A protein surface that mixes greasy side chains, strand backbone and charged groups poses an awkward problem. A binder has to cover the nonpolar parts closely, while leaving every polar group with either a partner or access to water. The site considered here, on a DUF5678 domain-containing protein from a Thermoprotei archaeon, was such a surface, and the binder was a nanobody.

The target sequence: MSGVEVVELVKPGELDRVPPGKWAAIKDGKVVAWANSLEELRRVMEKKGYKRDEYYVIKVPSHNLLVV

The starting nanobody: QVQLVESGGGSVQAGGSLRLSCAASGSLSSFLSKAWFRQAPGKGREGVAVIGDGTYYADAVKGRFTISQDNAKNTLYLQMNSLKPEDTAMYYCAASLLIGGPSLAFRLRLYSYWGQGTQVTVSS

Backbone model:
């Protein structure tokens, strides 16, 4: 039994479209919006007509350490 | 990658208390959802408590169980009070990089990281 599994709710490559450090909304395996905070993302999603129980949220890691 | 290891299970008489711990080998704060699930013999795995964008409990445990986390110790807890024989089950720690809303928080598919489980047995 493996103690580690890859997240399967996001299609491959979808998170690469999201700027580092952003909060992203995921519907049907795809990123449909992102924002600087969860609160802002919820407002964006509401404006798009999505209810809170219709999507998943992830925070994309920052990797600005390589920007130096 | 991250491993989850439960502890704190055991046998207790009805009305007693136990505290379960789930140690994470990596940073627990990296996960947006952390949960306890349980499975009694011959039954499906069911959600018990979740920390996500809010804290959610199964109706059967509300008021008796409390989920909490200590990020400094990389540990998730389940305080179980007023235990009943129907609480007898294998208890599993679970985690996800995603959050879902209240109706999604207990879905098994949300959780990609699981511990091996710790047994809780409550006798009459």
């Amino acid at each position: 039994m493996s103690g580690v599994e890859v997240v399967e709710l996001v299609k491959p490559g979808e998170l690469d479209r999201v700027p580092p450090g952003k909060w992203a909304a995921i519907k049907d395996g795809k990123v449909v919006a992102w924002a600087n905070s969860l609160e802002e993302l919820r407002r964006v999603m509401e404006k798009k007509g999505y209810k809170r129980d219709e999507y998943y949220v992830i925070k994309v890691p920052s990797h600005n350490l390589l920007v130096v | 990658q991250v491993q989850l290891v439960e502890s704190g299970g055991g046998s207790v008489q009805a009305g007693g208390s136990l505290r379960l711990s789930c140690a994470a080998s990596g940073s627990l704060s990296s996960f947006l959802s952390k949960a306890w699930f349980r499975q009694a013999p011959g039954k499906g795995r069911e959600g018990v408590a979740v920390i996500g964008d809010g804290t959610y409990y199964a109706d059967a445990v509300k008021g008796r169980f409390t989920i909490s986390q200590d990020n400094a110790k990389n540990t998730l807890y389940l305080q179980m009070n007023s235990l009943k024989p129907e609480d007898t089950a294998m208890y599993y720690c679970a985690a996800s990089l995603l959050i879902g809303g209240p109706s999604l928080a207990f879905r098994l598919r949300l959780y990609s990281y699981w511990g091996q489980g710790t047994q809780v047995t409550v006798s009459s």

All structures and binding effects described here were computed, not measured, so however reasonable they seem, they remain predictions. Residues are numbered sequentially along each chain, not by an antibody scheme.

In the starting model, the nanobody's CDR3 loop lay along a target strand, with its I99 hydrogen-bonded to target V57, backbone to backbone. Binder L98, L104 and L110 gathered around target Y56, binder L97 touched target V7, and binder S103 hydrogen-bonded to target D53. From CDR1, L32 rested on target W23 and I58. In CDR2, the nanobody's own D53 formed salt bridges with target R42 and R52.

Trial 1 made the edit Y113→P in the binder's CDR3, where the tyrosine only grazed target E5. Predicted affinity stayed about the same, and the starting design remained the current lead. The proline found no lasting contact, and binder L98 lost touch with target V7. The tyrosine had probably contributed little in this pose.

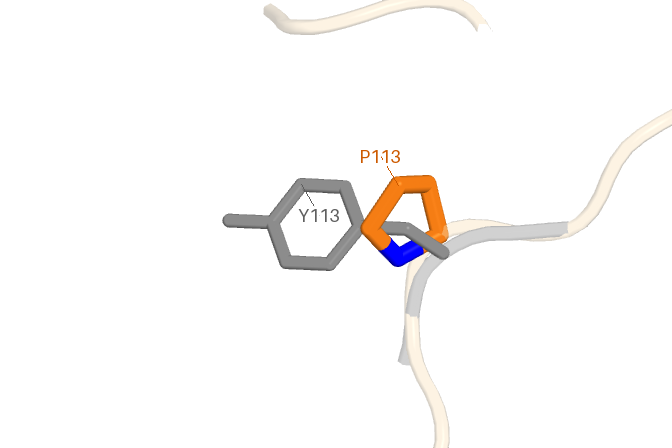
Y113→P, with the old binder overlaid on the new pose, the old side chain gray and the new one orange; target residues, blue in close-ups, were too distant to draw. Here and below, any dashes link polar atoms that lie close in one sampled model; only those that persist from model to model count as bonds in the text.

Trial 2 tried L98→F on a binder leucine that lay against target V7, L9, Y56 and I58. The edit was expected to enhance affinity, and it joined the current lead. The phenylalanine settled on target L9, V10 and I58, where its broad ring plausibly covered the nonpolar patch better than leucine had.

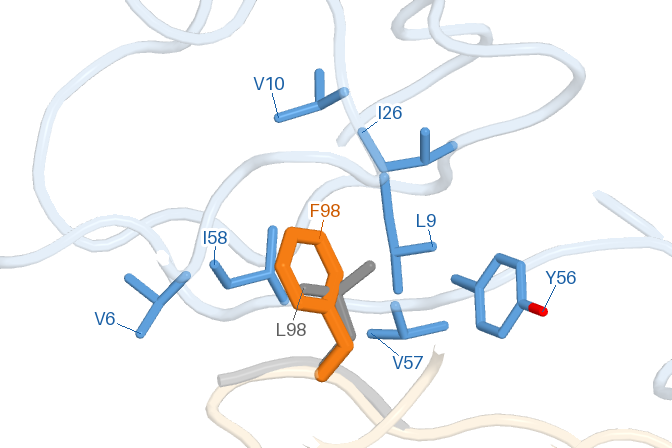
L98→F among target residues including L9, V10, Y56 and I58.

Next door, trial 3 applied I99→L to the binder residue whose backbone paired with target V57. The models pointed to enhanced affinity, so the edit was kept. Leucine preserved the hydrogen bond and also nestled against V57. Moving the side chain's branch one carbon outward may have eased the fit beside the strand.

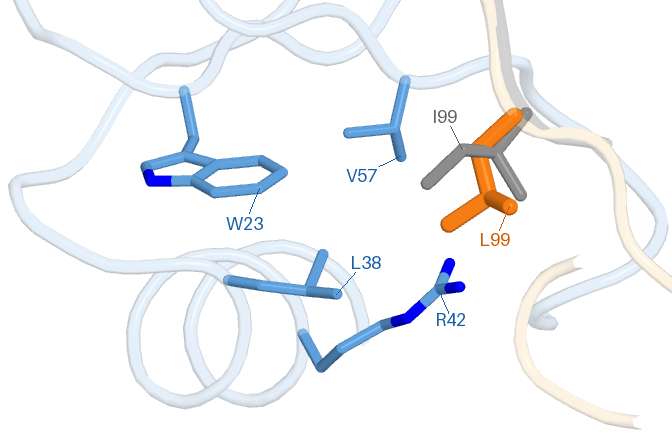
I99→L with target W23, L38, R42 and V57.

Trial 4 combined L32→M and L99→V. Binder L32 had rested on target W23 and I58, and binder L99 on target V57. Together the edits were expected to reduce affinity, and both were dropped. Valine kept the backbone bond and packing with V57, while methionine held W23 but lost I58. That loss may have mattered, though neither edit was tested alone.

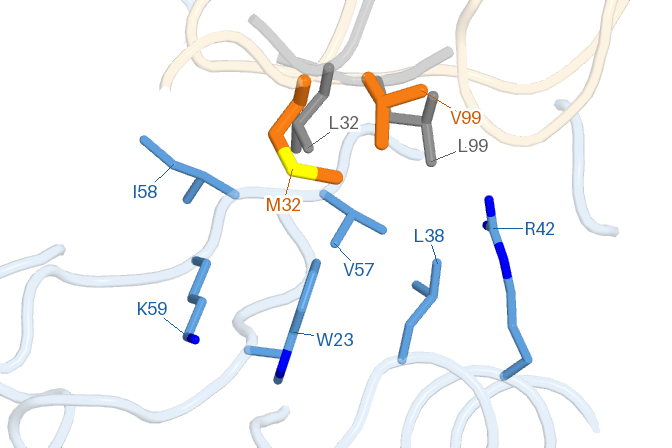
L32→M and L99→V near target W23, V57 and I58.

In trial 5, R109→Q replaced a CDR3 arginine that leaned on target L9. No real change in affinity was expected, and the current lead stood. Glutamine leaned on L9 too, suggesting that this contact did not need a positive charge.

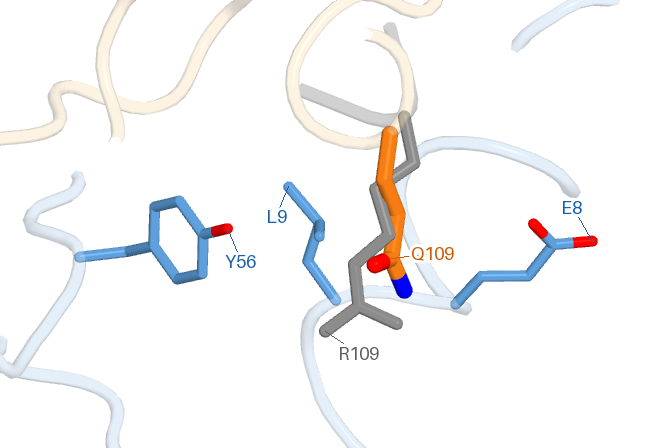
R109→Q beside target E8, L9 and Y56.

Trial 6 paired P102→F with R109→K in CDR3, where the proline touched target D53 and the arginine target L9. The pair left predicted affinity roughly level and was not adopted. Phenylalanine hydrogen-bonded to target D53 through its backbone, while lysine merely brushed target E8, L9 and Y56. Either both edits mattered little or their effects cancelled.

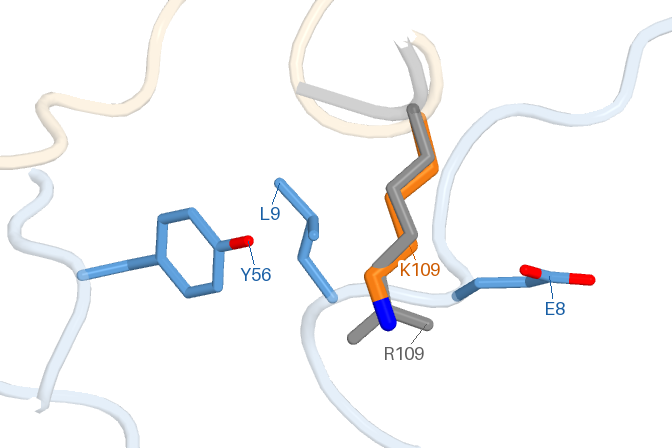
R109→K with target E8, L9 and Y56.

Trial 7 made F98→L, exchanging the binder ring that covered target L9, V10 and I58 for the original residue. This was expected to reduce affinity, so phenylalanine stayed. Leucine reached L9 and I58 but not V10. A new salt bridge between binder R109 and target E8 apparently could not make up for the smaller nonpolar footprint.

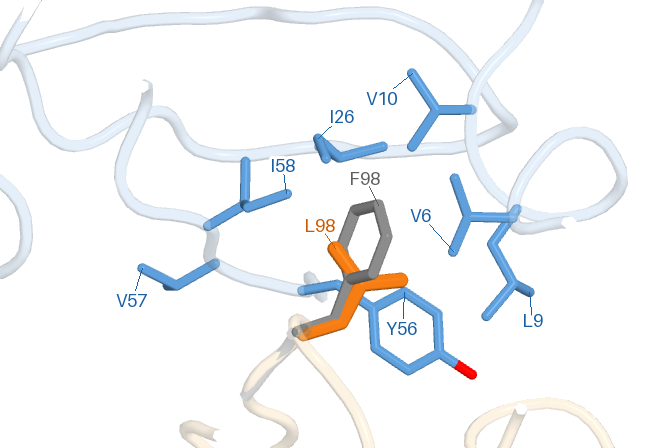
F98→L against target L9, V10, I58 and their neighbors.

Trial 8 introduced G101→L at a CDR3 glycine that skimmed target R52 and D53. A large reduction in affinity was predicted, and the edit was discarded. Leucine pressed on R52, and binder S103 lost its backbone hydrogen bond and packing with target D53. A bulky, greasy side chain may have been hard to accommodate against this charged loop.

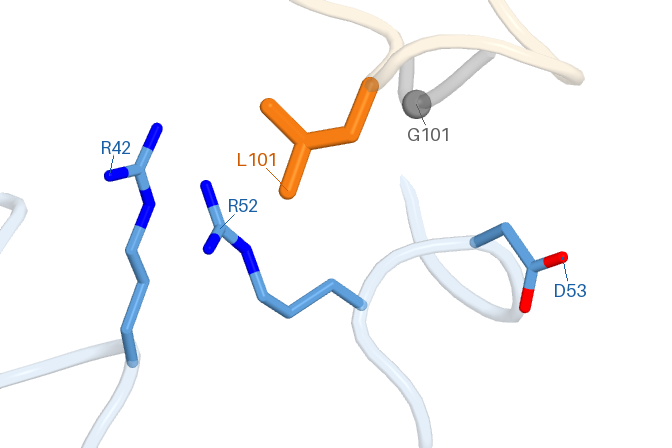
G101→L facing target R42, R52 and D53.

In trial 9, L32→W changed the CDR1 leucine that spanned target W23 and I58. The edit was expected to reduce affinity and was set aside. Tryptophan met target W23 and K59, and binder L97 picked up target V68. As with methionine, the I58 contact vanished, hinting that leucine's shape suited the space between W23 and I58.

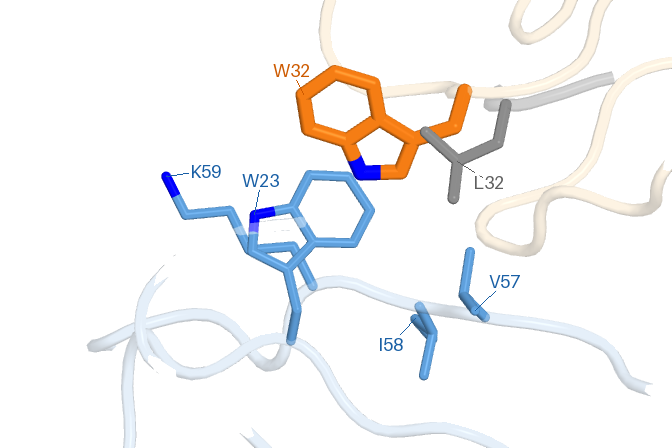
L32→W with target W23, V57, I58 and K59.

Trial 10 tested L97→R on a CDR3 leucine that by then made only glancing contact with target V57 and I58. Expected affinity hardly moved, leaving the current lead in place. Arginine was just as loosely engaged, so its charge could probably stay in water.

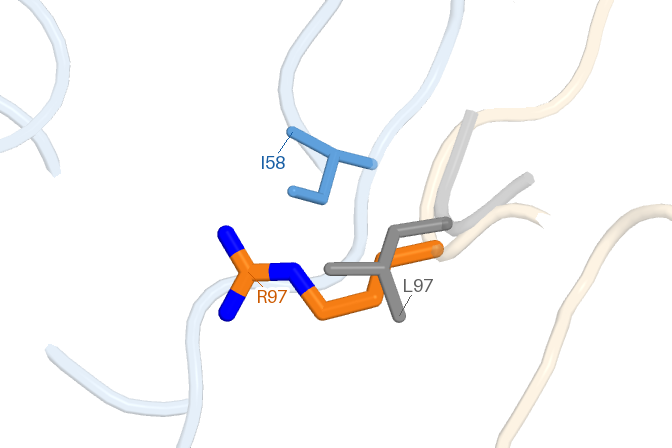
L97→R near target I58.

Trial 11 made P102→H at the binder proline resting on target D53. The prediction was for similar affinity, and proline was retained. Histidine's backbone hydrogen-bonded to that aspartate while the backbone of binder S103 ceased to, perhaps an even trade.

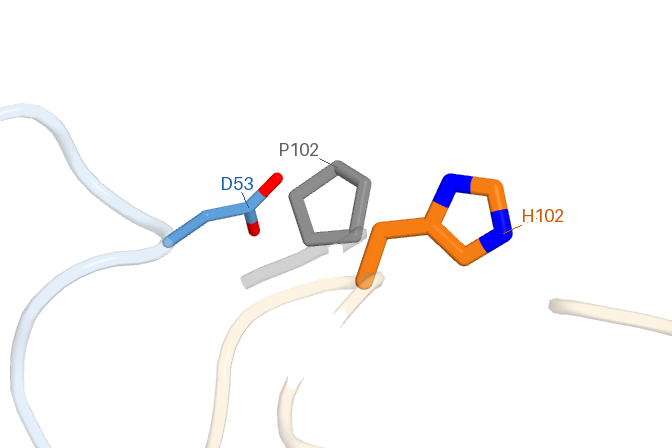
P102→H beside target D53.

Trial 12 brought together L32→Y and F98→R. Binder L32 had touched target W23 and I58, and binder F98 target L9, V10 and I58. The combination was expected to reduce affinity sharply and was rejected. The nanobody could not be placed reliably on the target, so no contacts could explain the result. Putting a charge on a nonpolar patch was a plausible cause, but the tyrosine may have contributed.

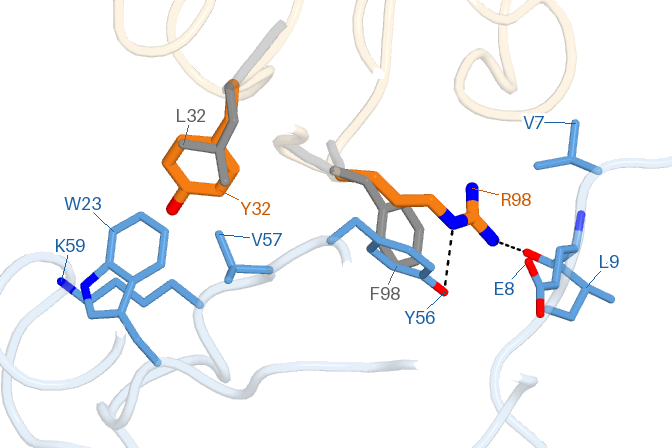
L32→Y and F98→R, drawn with target residues including L9, W23 and Y56.

In trial 13, L110→H altered a CDR3 leucine that sat against target Y56. Reduced affinity was expected, and the current lead was unchanged. Histidine still met Y56, as did binder F98 now, but binder L99 lost its packing on target V57. The more polar histidine may have been a poorer partner for the tyrosine ring.

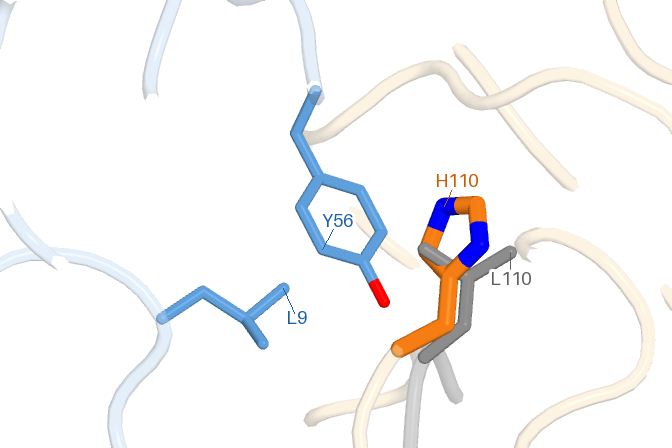
L110→H with target L9 and Y56.

Trial 14 tried P102→W, again at the binder proline next to target D53. Affinity was predicted to hold steady, and the edit was not carried forward. Tryptophan lay against the aspartate, while binder S103 swapped its backbone hydrogen bond for one to that residue's backbone. Tolerance of such different side chains suggested that position 102 had room to spare.

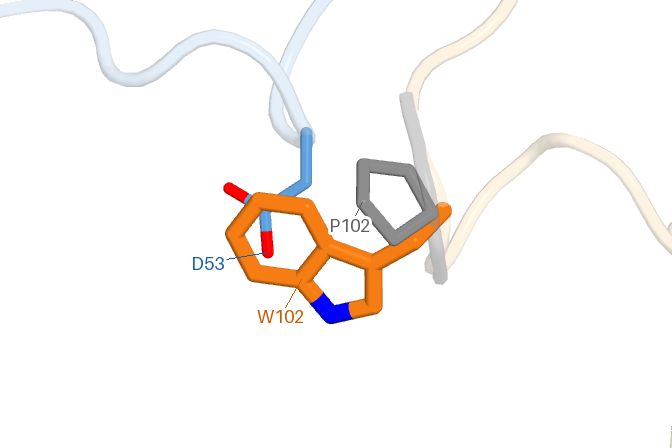
P102→W next to target D53.

Trial 15 coupled G101→A with L110→M. The binder's glycine had lightly touched target R52 and D53, and its leucine had rested on target Y56. The pair was expected to enhance affinity, and both edits entered the current lead. Alanine fitted against R52 and D53, and methionine stayed on Y56. Binder F98 gained target Y56, and binder L99 gained target L38.

A methyl group may have fitted where leucine was too large, and flexible methionine may have let its neighbors settle, but neither edit could be credited alone. Binder S103 lost the same contacts as in trial 8, so that loss by itself was unlikely to explain the earlier drop.

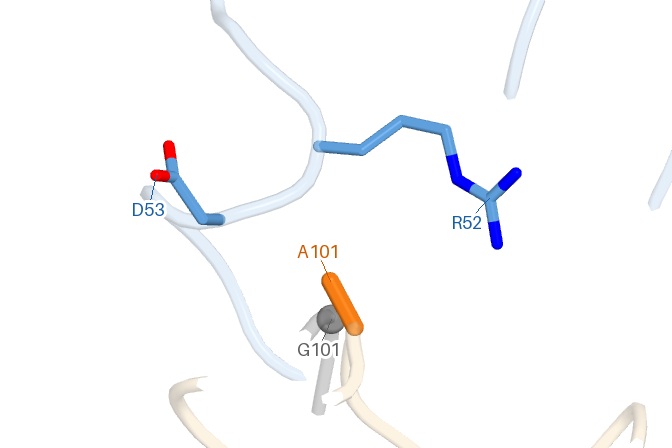
G101→A against target R52 and D53.

Trial 16 made F98→A and M110→F, where binder F98 covered target L9, V10, Y56 and I58, and binder M110 touched Y56. These edits were expected to reduce affinity greatly, and neither was kept. Both new residues contacted only Y56. Binder L99 also lost target L38, and binder L104 lost Y56. Uncovering the nonpolar patch was a likely cost, though the new ring at 110 may also have crowded its neighbors.

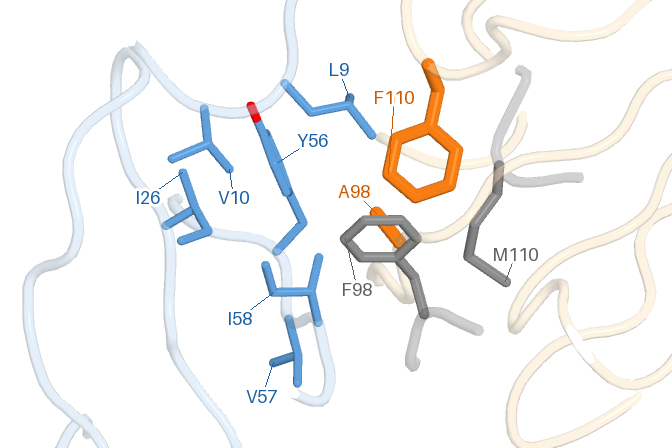
F98→A and M110→F among target L9, V10, Y56 and I58.

The best design overall came from trial 15. It carried L98→F, I99→L, G101→A and L110→M, which together were expected to enhance affinity greatly over the start, and its interface was modelled with confidence.

Its sequence: QVQLVESGGGSVQAGGSLRLSCAASGSLSSFLSKAWFRQAPGKGREGVAVIGDGTYYADAVKGRFTISQDNAKNTLYLQMNSLKPEDTAMYYCAASLFLGAPSLAFRLRMYSYWGQGTQVTVSS

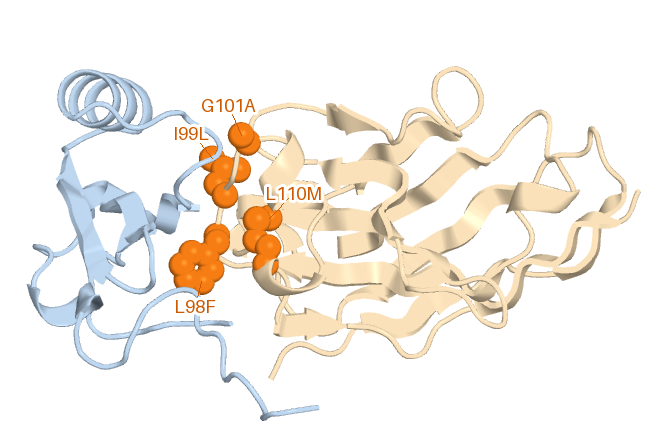
The whole final complex, with the target pale blue, the binder pale orange and the side chains that differ from the start as orange spheres.

The predictions favored a binder that covered the target's strand from Y56 to I58, and its surroundings, with well-fitted nonpolar side chains. Binder position 98 did best with phenylalanine, spanning target L9, V10, Y56 and I58. Position 99 did best with leucine, which reached target L38 while its backbone bonded to V57. Leucine at 32 bridged target W23 and I58, and leucine at 104 and methionine or leucine at 110 lay against target Y56. At the charged edge, the favored design kept binder D53 paired with target R42 and R52, and had a small residue at 101.

Binder positions 97, 102, 109 and 113 tolerated the edits tried without benefit, although Y113 did rest on target V68 in the final model. The predictions argued against bulk at 101, tryptophan at 32, histidine at 110 and a smaller side chain at 98. A charge at 98 also looked unfavorable, though it was tried only alongside another edit.